Mutating a minibinder against a Chitinophaga TPR repeat-containing protein

Target sequence, possibly a single domain of the protein: MLNMVLELSPNDGVAYNNRGYVKYKKNDLKEALKDIERAIKYYPANSYAFRNRALIYFAMKQPDKACVDLQRAIQLGFTPMYGNEVQELLEKHCLLNGTH

Starting minibinder: MTIEEIKEEIAGILDDEDLADEFLAAGPEDPGDIFDFLKSNKSKIKNLLKFFEKLVDVFVKAIEDSGGDEELEEEYYYYLIKFAPI

Modelled complex:
């Protein structure tokens, strides 16, 4: 059987984001965070990556950091591209705008 | 989880009945064929981000059902990591 050696380009921010999300789904939160931070470094306008980091921070019990990332995802155009998930999370979990 | 069971799960998460029928009729026999079909038909997937997340769930389940087969896990992650929902 061919051994699958996973080779990521150091500059492939999309691949790092996808790996980070898979690690998040497996509850490997610290490694997921490392991958998402690399993804943001190489694709800093990726609104999905900031939404993913917010999910990781919520799971790590760091809601203040998660809420900053949710606001960043909004600023980068998450909602018109992907729908209302980030808006709903902000309203449910974040007191930064005072609308509850 | 067999490749046939994976194909059925993926057909169930495609939100276009005609696309799901095309997928099953094409008869992909391995993960590479599956991902080739999905890449070629990205424009027909209405919410690609939601589909990607459901696709991750299918393959995570398949890895768990295998008892954590390391070669299978590496193969599935290779395709998932390269699948670009954006």

All structures and binding outcomes described here were computed, not measured.

1. The first mutant put isoleucine in place of Leu49, in binder helix 4, and serine in place of Glu71, in helix 5. Leu49 lay against the target's Tyr48, Phe78 and Tyr82; Glu71 had no lasting contact. Predicted binding was essentially unchanged. Ile49 kept both tyrosines but lost Phe78, while binder Phe52 picked up target Tyr21. This aromatic patch apparently accepted either aliphatic shape, and the starting design remained the running best.

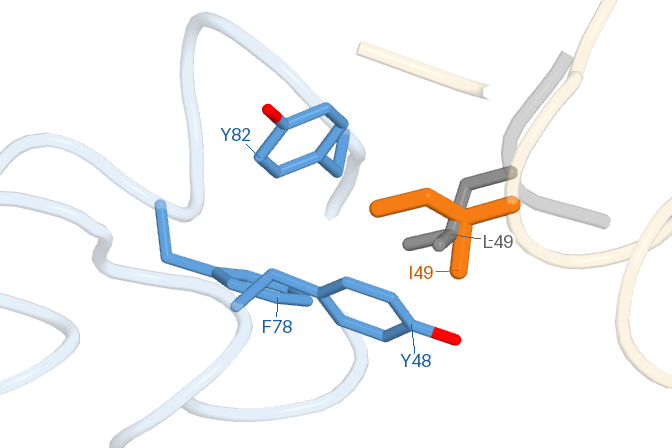
Isoleucine (new, orange) in place of Leu49 (old, gray), with target Tyr48, Phe78 and Tyr82 in blue. These views use one predicted model apiece and draw its polar contacts as dashes; the discussion ignores those that don't recur across predictions.

2. Valine went in place of both Phe52, which rested on target Asn18 from helix 4, and Ile81 in helix 5. Ile81 touched target Leu6, Ala15 and Arg19, and its backbone hydrogen-bonded to Asn18. Computed binding went down, and the mutant could not be placed reliably on the target. Shrinking two side chains around Asn18 may have left too little packing.

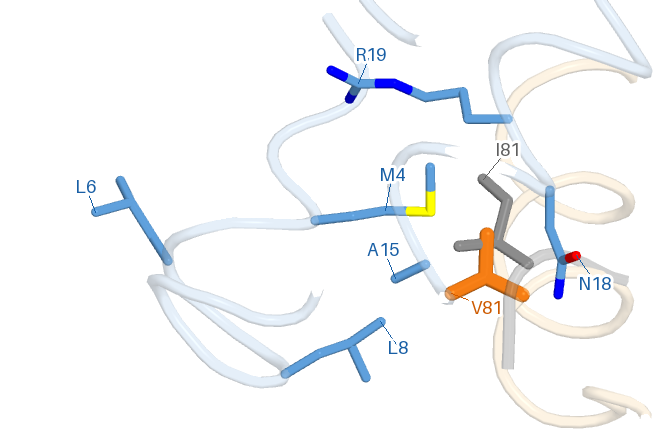
Valine in place of Ile81, near target Leu6, Ala15, Asn18 and Arg19.

3. Next came glycine in place of Leu49, on the target's aromatic patch, and threonine in place of Ile81, beside target Ala15 and Arg19. The pair was predicted to destabilize the complex, and no dependable binding geometry emerged. Glycine offers the rings no side chain and tends to loosen helices, making it a plausible cause.

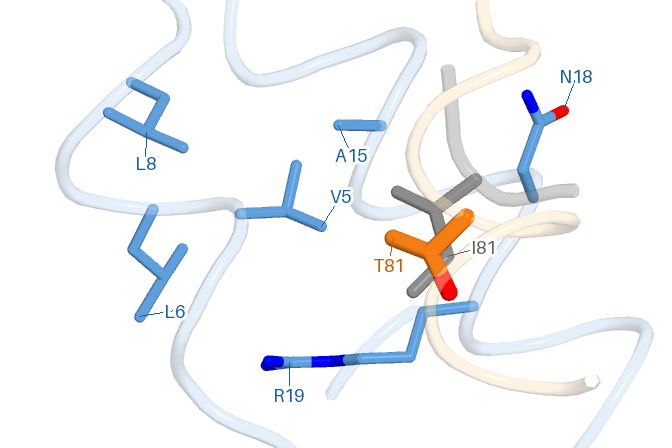
Threonine in place of Ile81, among target Leu6, Leu8, Ala15, Asn18 and Arg19.

4. This mutant had methionine in place of both Glu74, which grazed target Met4 from helix 5, and Ile86, which met target Tyr82 from the terminal loop. Computed binding held level. Met74 reached target Met1, and Met86 added Tyr43 and Asn46, while binder Ile81 lost target Leu6. Extra contacts from flexible side chains evidently brought no net gain.

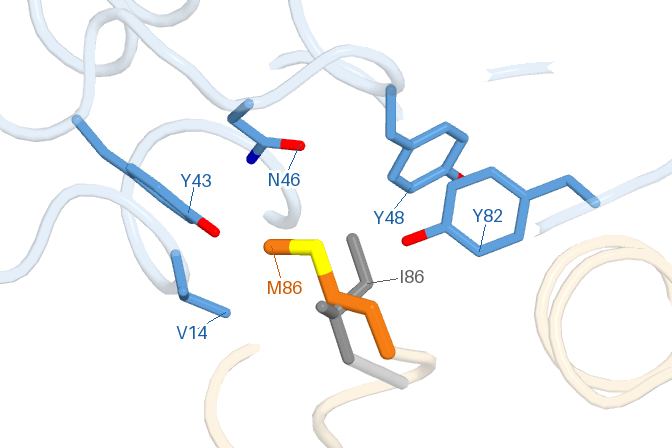
Methionine in place of Ile86, with target Tyr43, Asn46 and Tyr82.

5. Aspartate in place of Glu73, in helix 5, was paired with threonine in place of Ile81. Glu73 formed a salt bridge with target Lys26, and Ile81 sat against target Leu6, Ala15 and Arg19. Predicted binding was improved, making this the running best. The shorter Asp73 lost the bridge, while Thr81 kept isoleucine's contacts, including the backbone bond to Asn18. These contacts did not explain the gain, but threonine's presence here pointed to glycine as the problem in mutant 3.

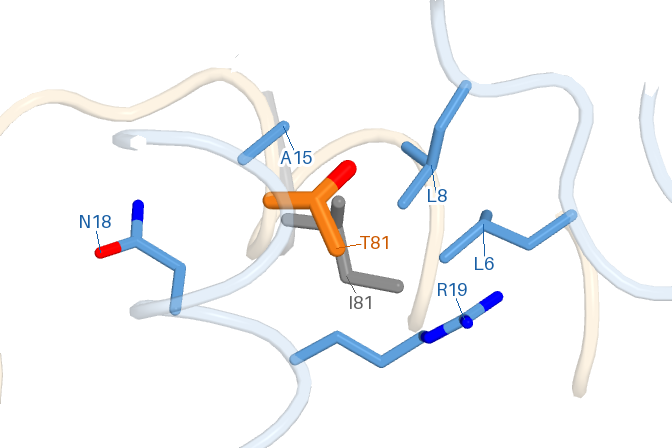
Threonine in place of Ile81, facing target Leu6, Ala15, Asn18 and Arg19.

6. Helix 4 received phenylalanine in place of Glu53 and isoleucine in place of Val56. Glu53 touched target Tyr21, hydrogen-bonded to Tyr48 and formed a salt bridge with Arg51; Val56 nestled among target Tyr21, Val22 and Lys25. Computed binding went down sharply, leaving no trustworthy model of the complex. Phenylalanine could make neither of glutamate's polar bonds, and isoleucine may have crowded valine's niche.

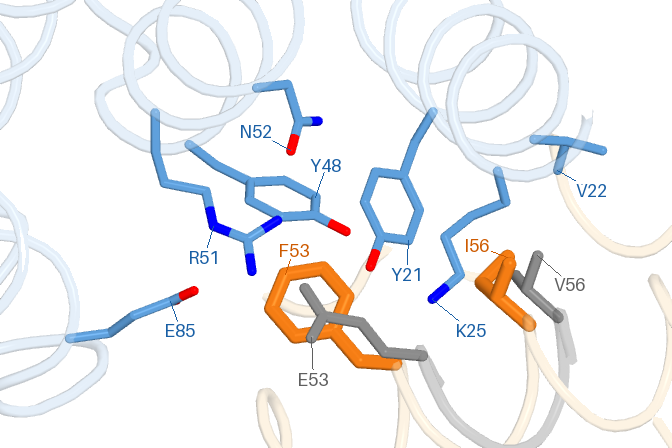
Phenylalanine in place of Glu53 and isoleucine in place of Val56, near target Tyr21, Val22, Lys25, Tyr48 and Arg51.

7. Isoleucine in place of Phe52, the ring on target Asn18, came with serine in place of Tyr78, which brushed target Leu6 from helix 5. Predicted binding was greatly reduced, and the binder's position became uncertain. As with mutant 2, a branched side chain may have been a poor substitute for the flat ring at 52, although losing Tyr78 could also have mattered.

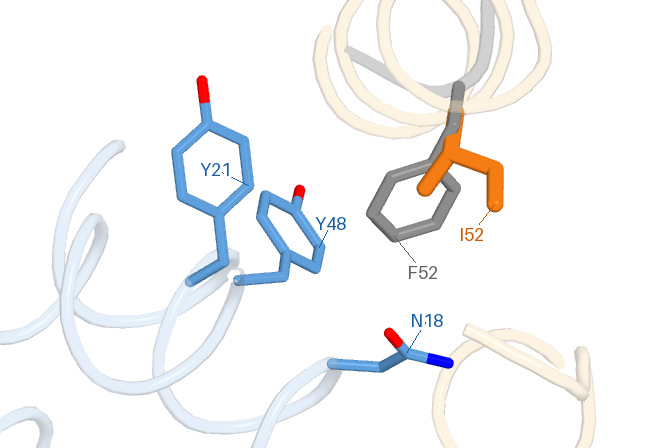
Isoleucine in place of Phe52, beside target Asn18, Tyr21 and Tyr48.

8. Two helix 5 neighbours changed, with glutamate in place of Leu80 and phenylalanine in place of Thr81. Both bonded to target Asn18 through their backbones; Leu80 also covered target Val22, and Thr81 met Leu6, Ala15 and Arg19. The mutations were predicted to destabilize the complex severely, and no convincing arrangement was found. A charge against hydrophobic Val22 was a likely liability, though the pairing obscured each mutation's share.

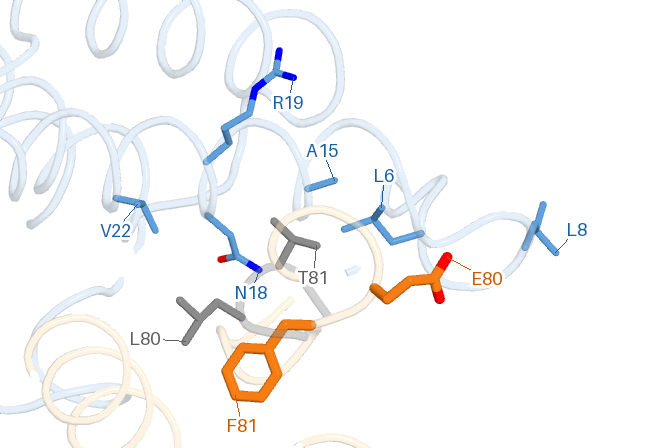
Glutamate in place of Leu80 and phenylalanine in place of Thr81, with target Leu6, Ala15, Asn18, Arg19 and Val22.

9. Asparagine went in place of Lys54, a helix 4 residue without a regular target partner, and valine in place of Ile86, which leaned on target Tyr82. Predicted binding stayed about the same. Asn54 likewise found no partner, and Val86 only skimmed Tyr82, suggesting that this terminal contact contributed little.

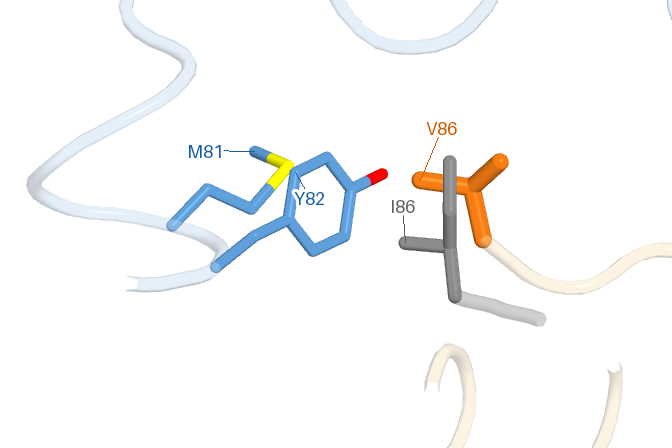
Valine in place of Ile86, near target Met81 and Tyr82.

10. The tenth mutant carried phenylalanine in place of Leu49, then touching target Tyr48 and Tyr82, and histidine in place of Asp57, which formed a salt bridge from helix 4 to target Lys25. Computed binding went down. Phe49 added Phe78, but His57 engaged nothing consistently. Binder Leu80 also lost its backbone bond to target Asn18, and Ile86 left Tyr82. The bulkier ring may have shifted the binder enough to outweigh its extra contact.

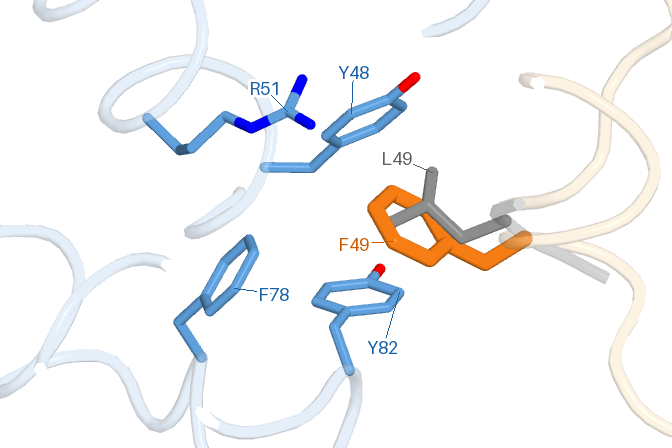
Phenylalanine in place of Leu49, with target Tyr48, Arg51, Phe78 and Tyr82.

11. Leucine in place of Phe52, on target Asn18, was combined with glutamate in place of Pro85, a loop residue lying on target Tyr48. Predicted binding fell steeply, with no credible placement of the binder. Another aliphatic side chain had thus accompanied a loss at 52, again suggesting a need for the ring. Glutamate may also have suited the face of Tyr48 poorly.

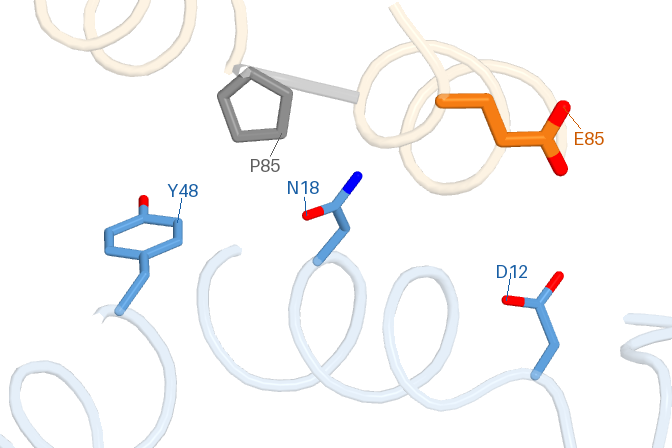
Glutamate in place of Pro85, overlaid on the earlier design's pose, with target Asp12, Asn18 and Tyr48.

12. Here leucine stood in place of Val56, amid target Tyr21, Val22 and Lys25, and glutamate in place of Lys82, which formed a salt bridge from helix 5 to target Asp12. Computed binding dropped a long way, and the contacts could not be read reliably. Charge reversal probably turned attraction to Asp12 into repulsion. Leucine, like isoleucine earlier, may also have been too large at 56.

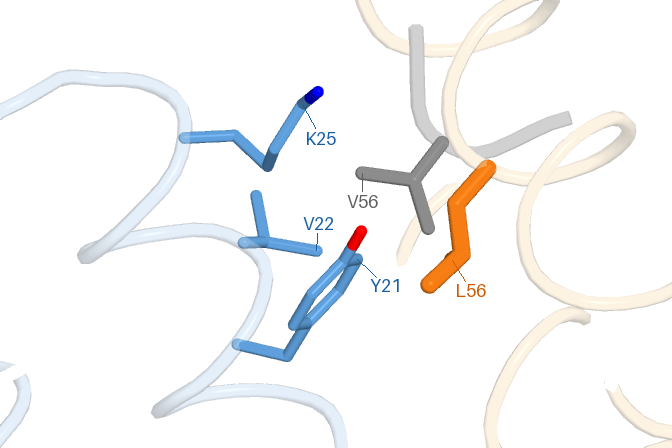
Leucine in place of Val56, among target Tyr21, Val22 and Lys25.

13. Arginine in place of Asp57, the partner of target Lys25, came with glycine in place of Ala84, a loop residue lightly touching target Val14 and Asn18. There was no clear change in predicted binding. Arg57 lost the salt bridge and Gly84 just grazed Asn18, while binder Phe52 gained target Tyr48 and Ile86 traded Tyr82 for Val14. The bridge therefore seemed dispensable, making its loss an incomplete explanation for mutant 10.

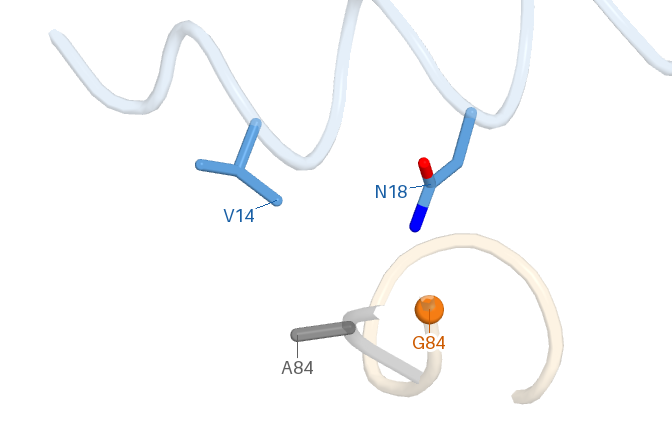
Glycine in place of Ala84, beside target Val14 and Asn18.

14. Tyrosine went in place of Thr81, against target Leu6, Ala15 and Arg19, and glutamine in place of Ala84, at the edge of target Val14. Computed binding barely moved. Tyr81 exchanged Ala15 for Val22 and kept its backbone bond to Asn18, Gln84 settled on Val14, and binder Leu80 lost Val22 amid other rearrangements. Position 81 evidently had room for a ring, shifting suspicion in mutant 8 toward Glu80.

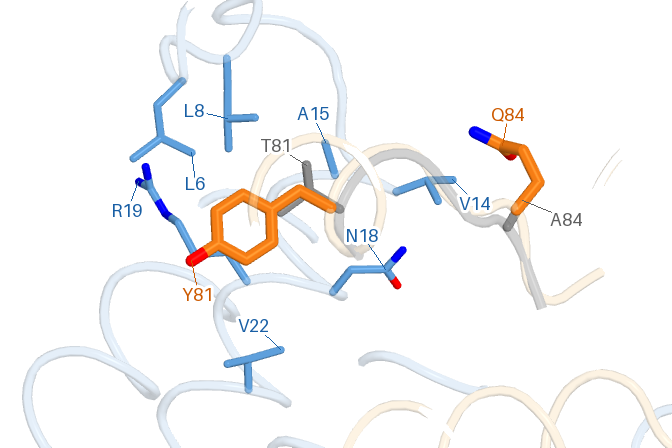
Tyrosine in place of Thr81 and glutamine in place of Ala84, with target Leu6, Val14, Asn18, Arg19 and Val22.

15. This mutant had methionine in place of Tyr77, which lay across target Val22 and Lys26 from helix 5, and isoleucine in place of Pro85, on target Tyr48. Predicted binding was greatly improved, and it became the running best. Met77 contacted Arg19 and Val22, Ile85 stayed on Tyr48, and binder Asp73 gained a salt bridge to Lys26, although Ile86 lost Tyr82. Flexible methionine may have fitted better and freed Lys26, while isoleucine offered Tyr48 a nonpolar surface. Neither mutation was tested alone.

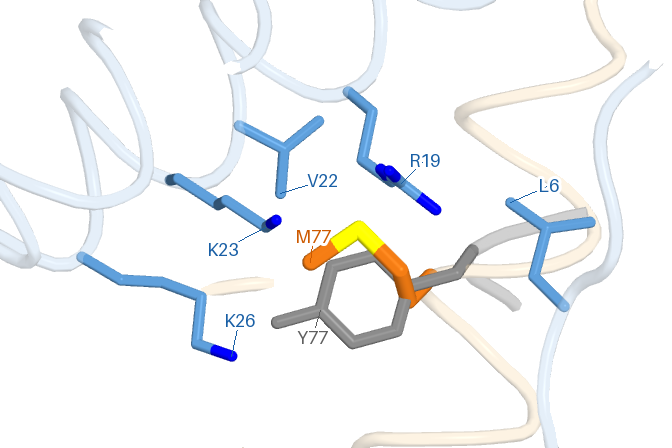
Methionine in place of Tyr77, with target Arg19, Val22 and Lys26.

16. Alanine in place of Pro31, in helix 3 and without stable target contact, accompanied arginine in place of Leu49, against target Tyr48 and Tyr82. The combination was predicted to stabilize the complex and was kept. Arg49 retained both tyrosines and formed a salt bridge with target Glu85, despite approaching the like-charged Arg51. Its long chain plausibly preserved packing while its tip added attraction. Ala31 made no lasting contact but could have helped through the fold.

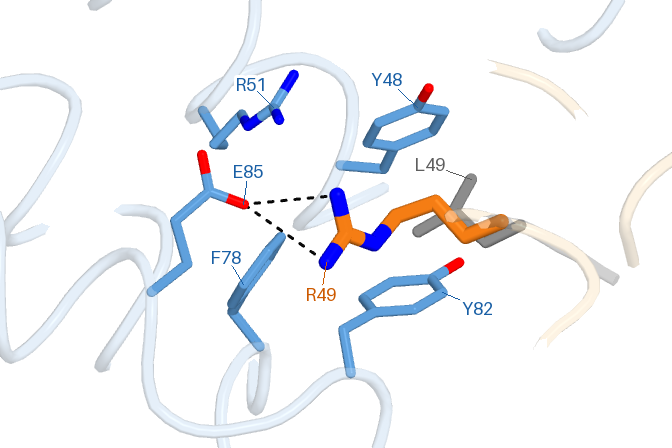
Arginine in place of Leu49, with target Tyr48, Arg51, Tyr82 and Glu85.

Mutant 16 was the best design overall, with a confidently modelled interface and far better predicted binding than the start. It carried Ala31, Arg49, Asp73, Met77, Thr81 and Ile85.

Final sequence: MTIEEIKEEIAGILDDEDLADEFLAAGPEDAGDIFDFLKSNKSKIKNLRKFFEKLVDVFVKAIEDSGGDEELDEEYMYYLTKFAII

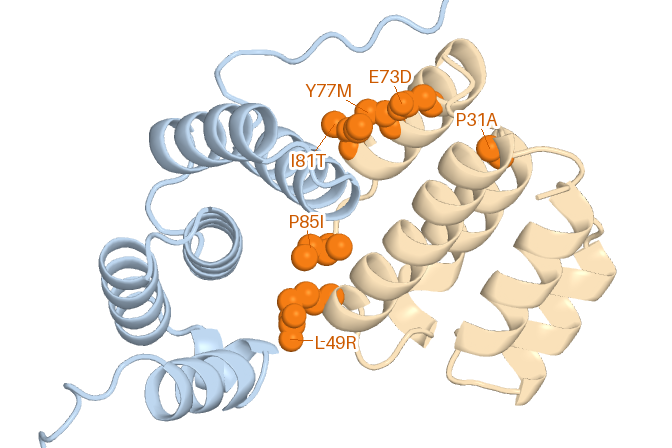
The final complex, with the target pale blue, the binder pale orange and the mutated side chains as orange spheres.

The predictions favored a binder that gripped this target with helices 4 and 5 and the terminal loop. Around target Asn18, they favored aromatic Phe52 and backbone hydrogen bonds from binder residues 80, 81 and 83; position 81 accepted isoleucine, threonine or tyrosine. Around target Val22, they favored compact Val56 and nonpolar Met77 and Leu80. Target Tyr48 suited nonpolar Ile85 and the long chain of Arg49. Charges were best matched, with binder Arg49 to target Glu85, Glu53 to Arg51, Asp73 to Lys26 and probably Lys82 to Asp12. Binder Asp57 and Ile86 appeared more negotiable.

With the caveat that every mutation came in a pair, the predictions argued against glycine or phenylalanine at binder position 49, aliphatic residues at 52, losing the acid at 53, enlarging 56, and glutamate at 80, 82 or 85.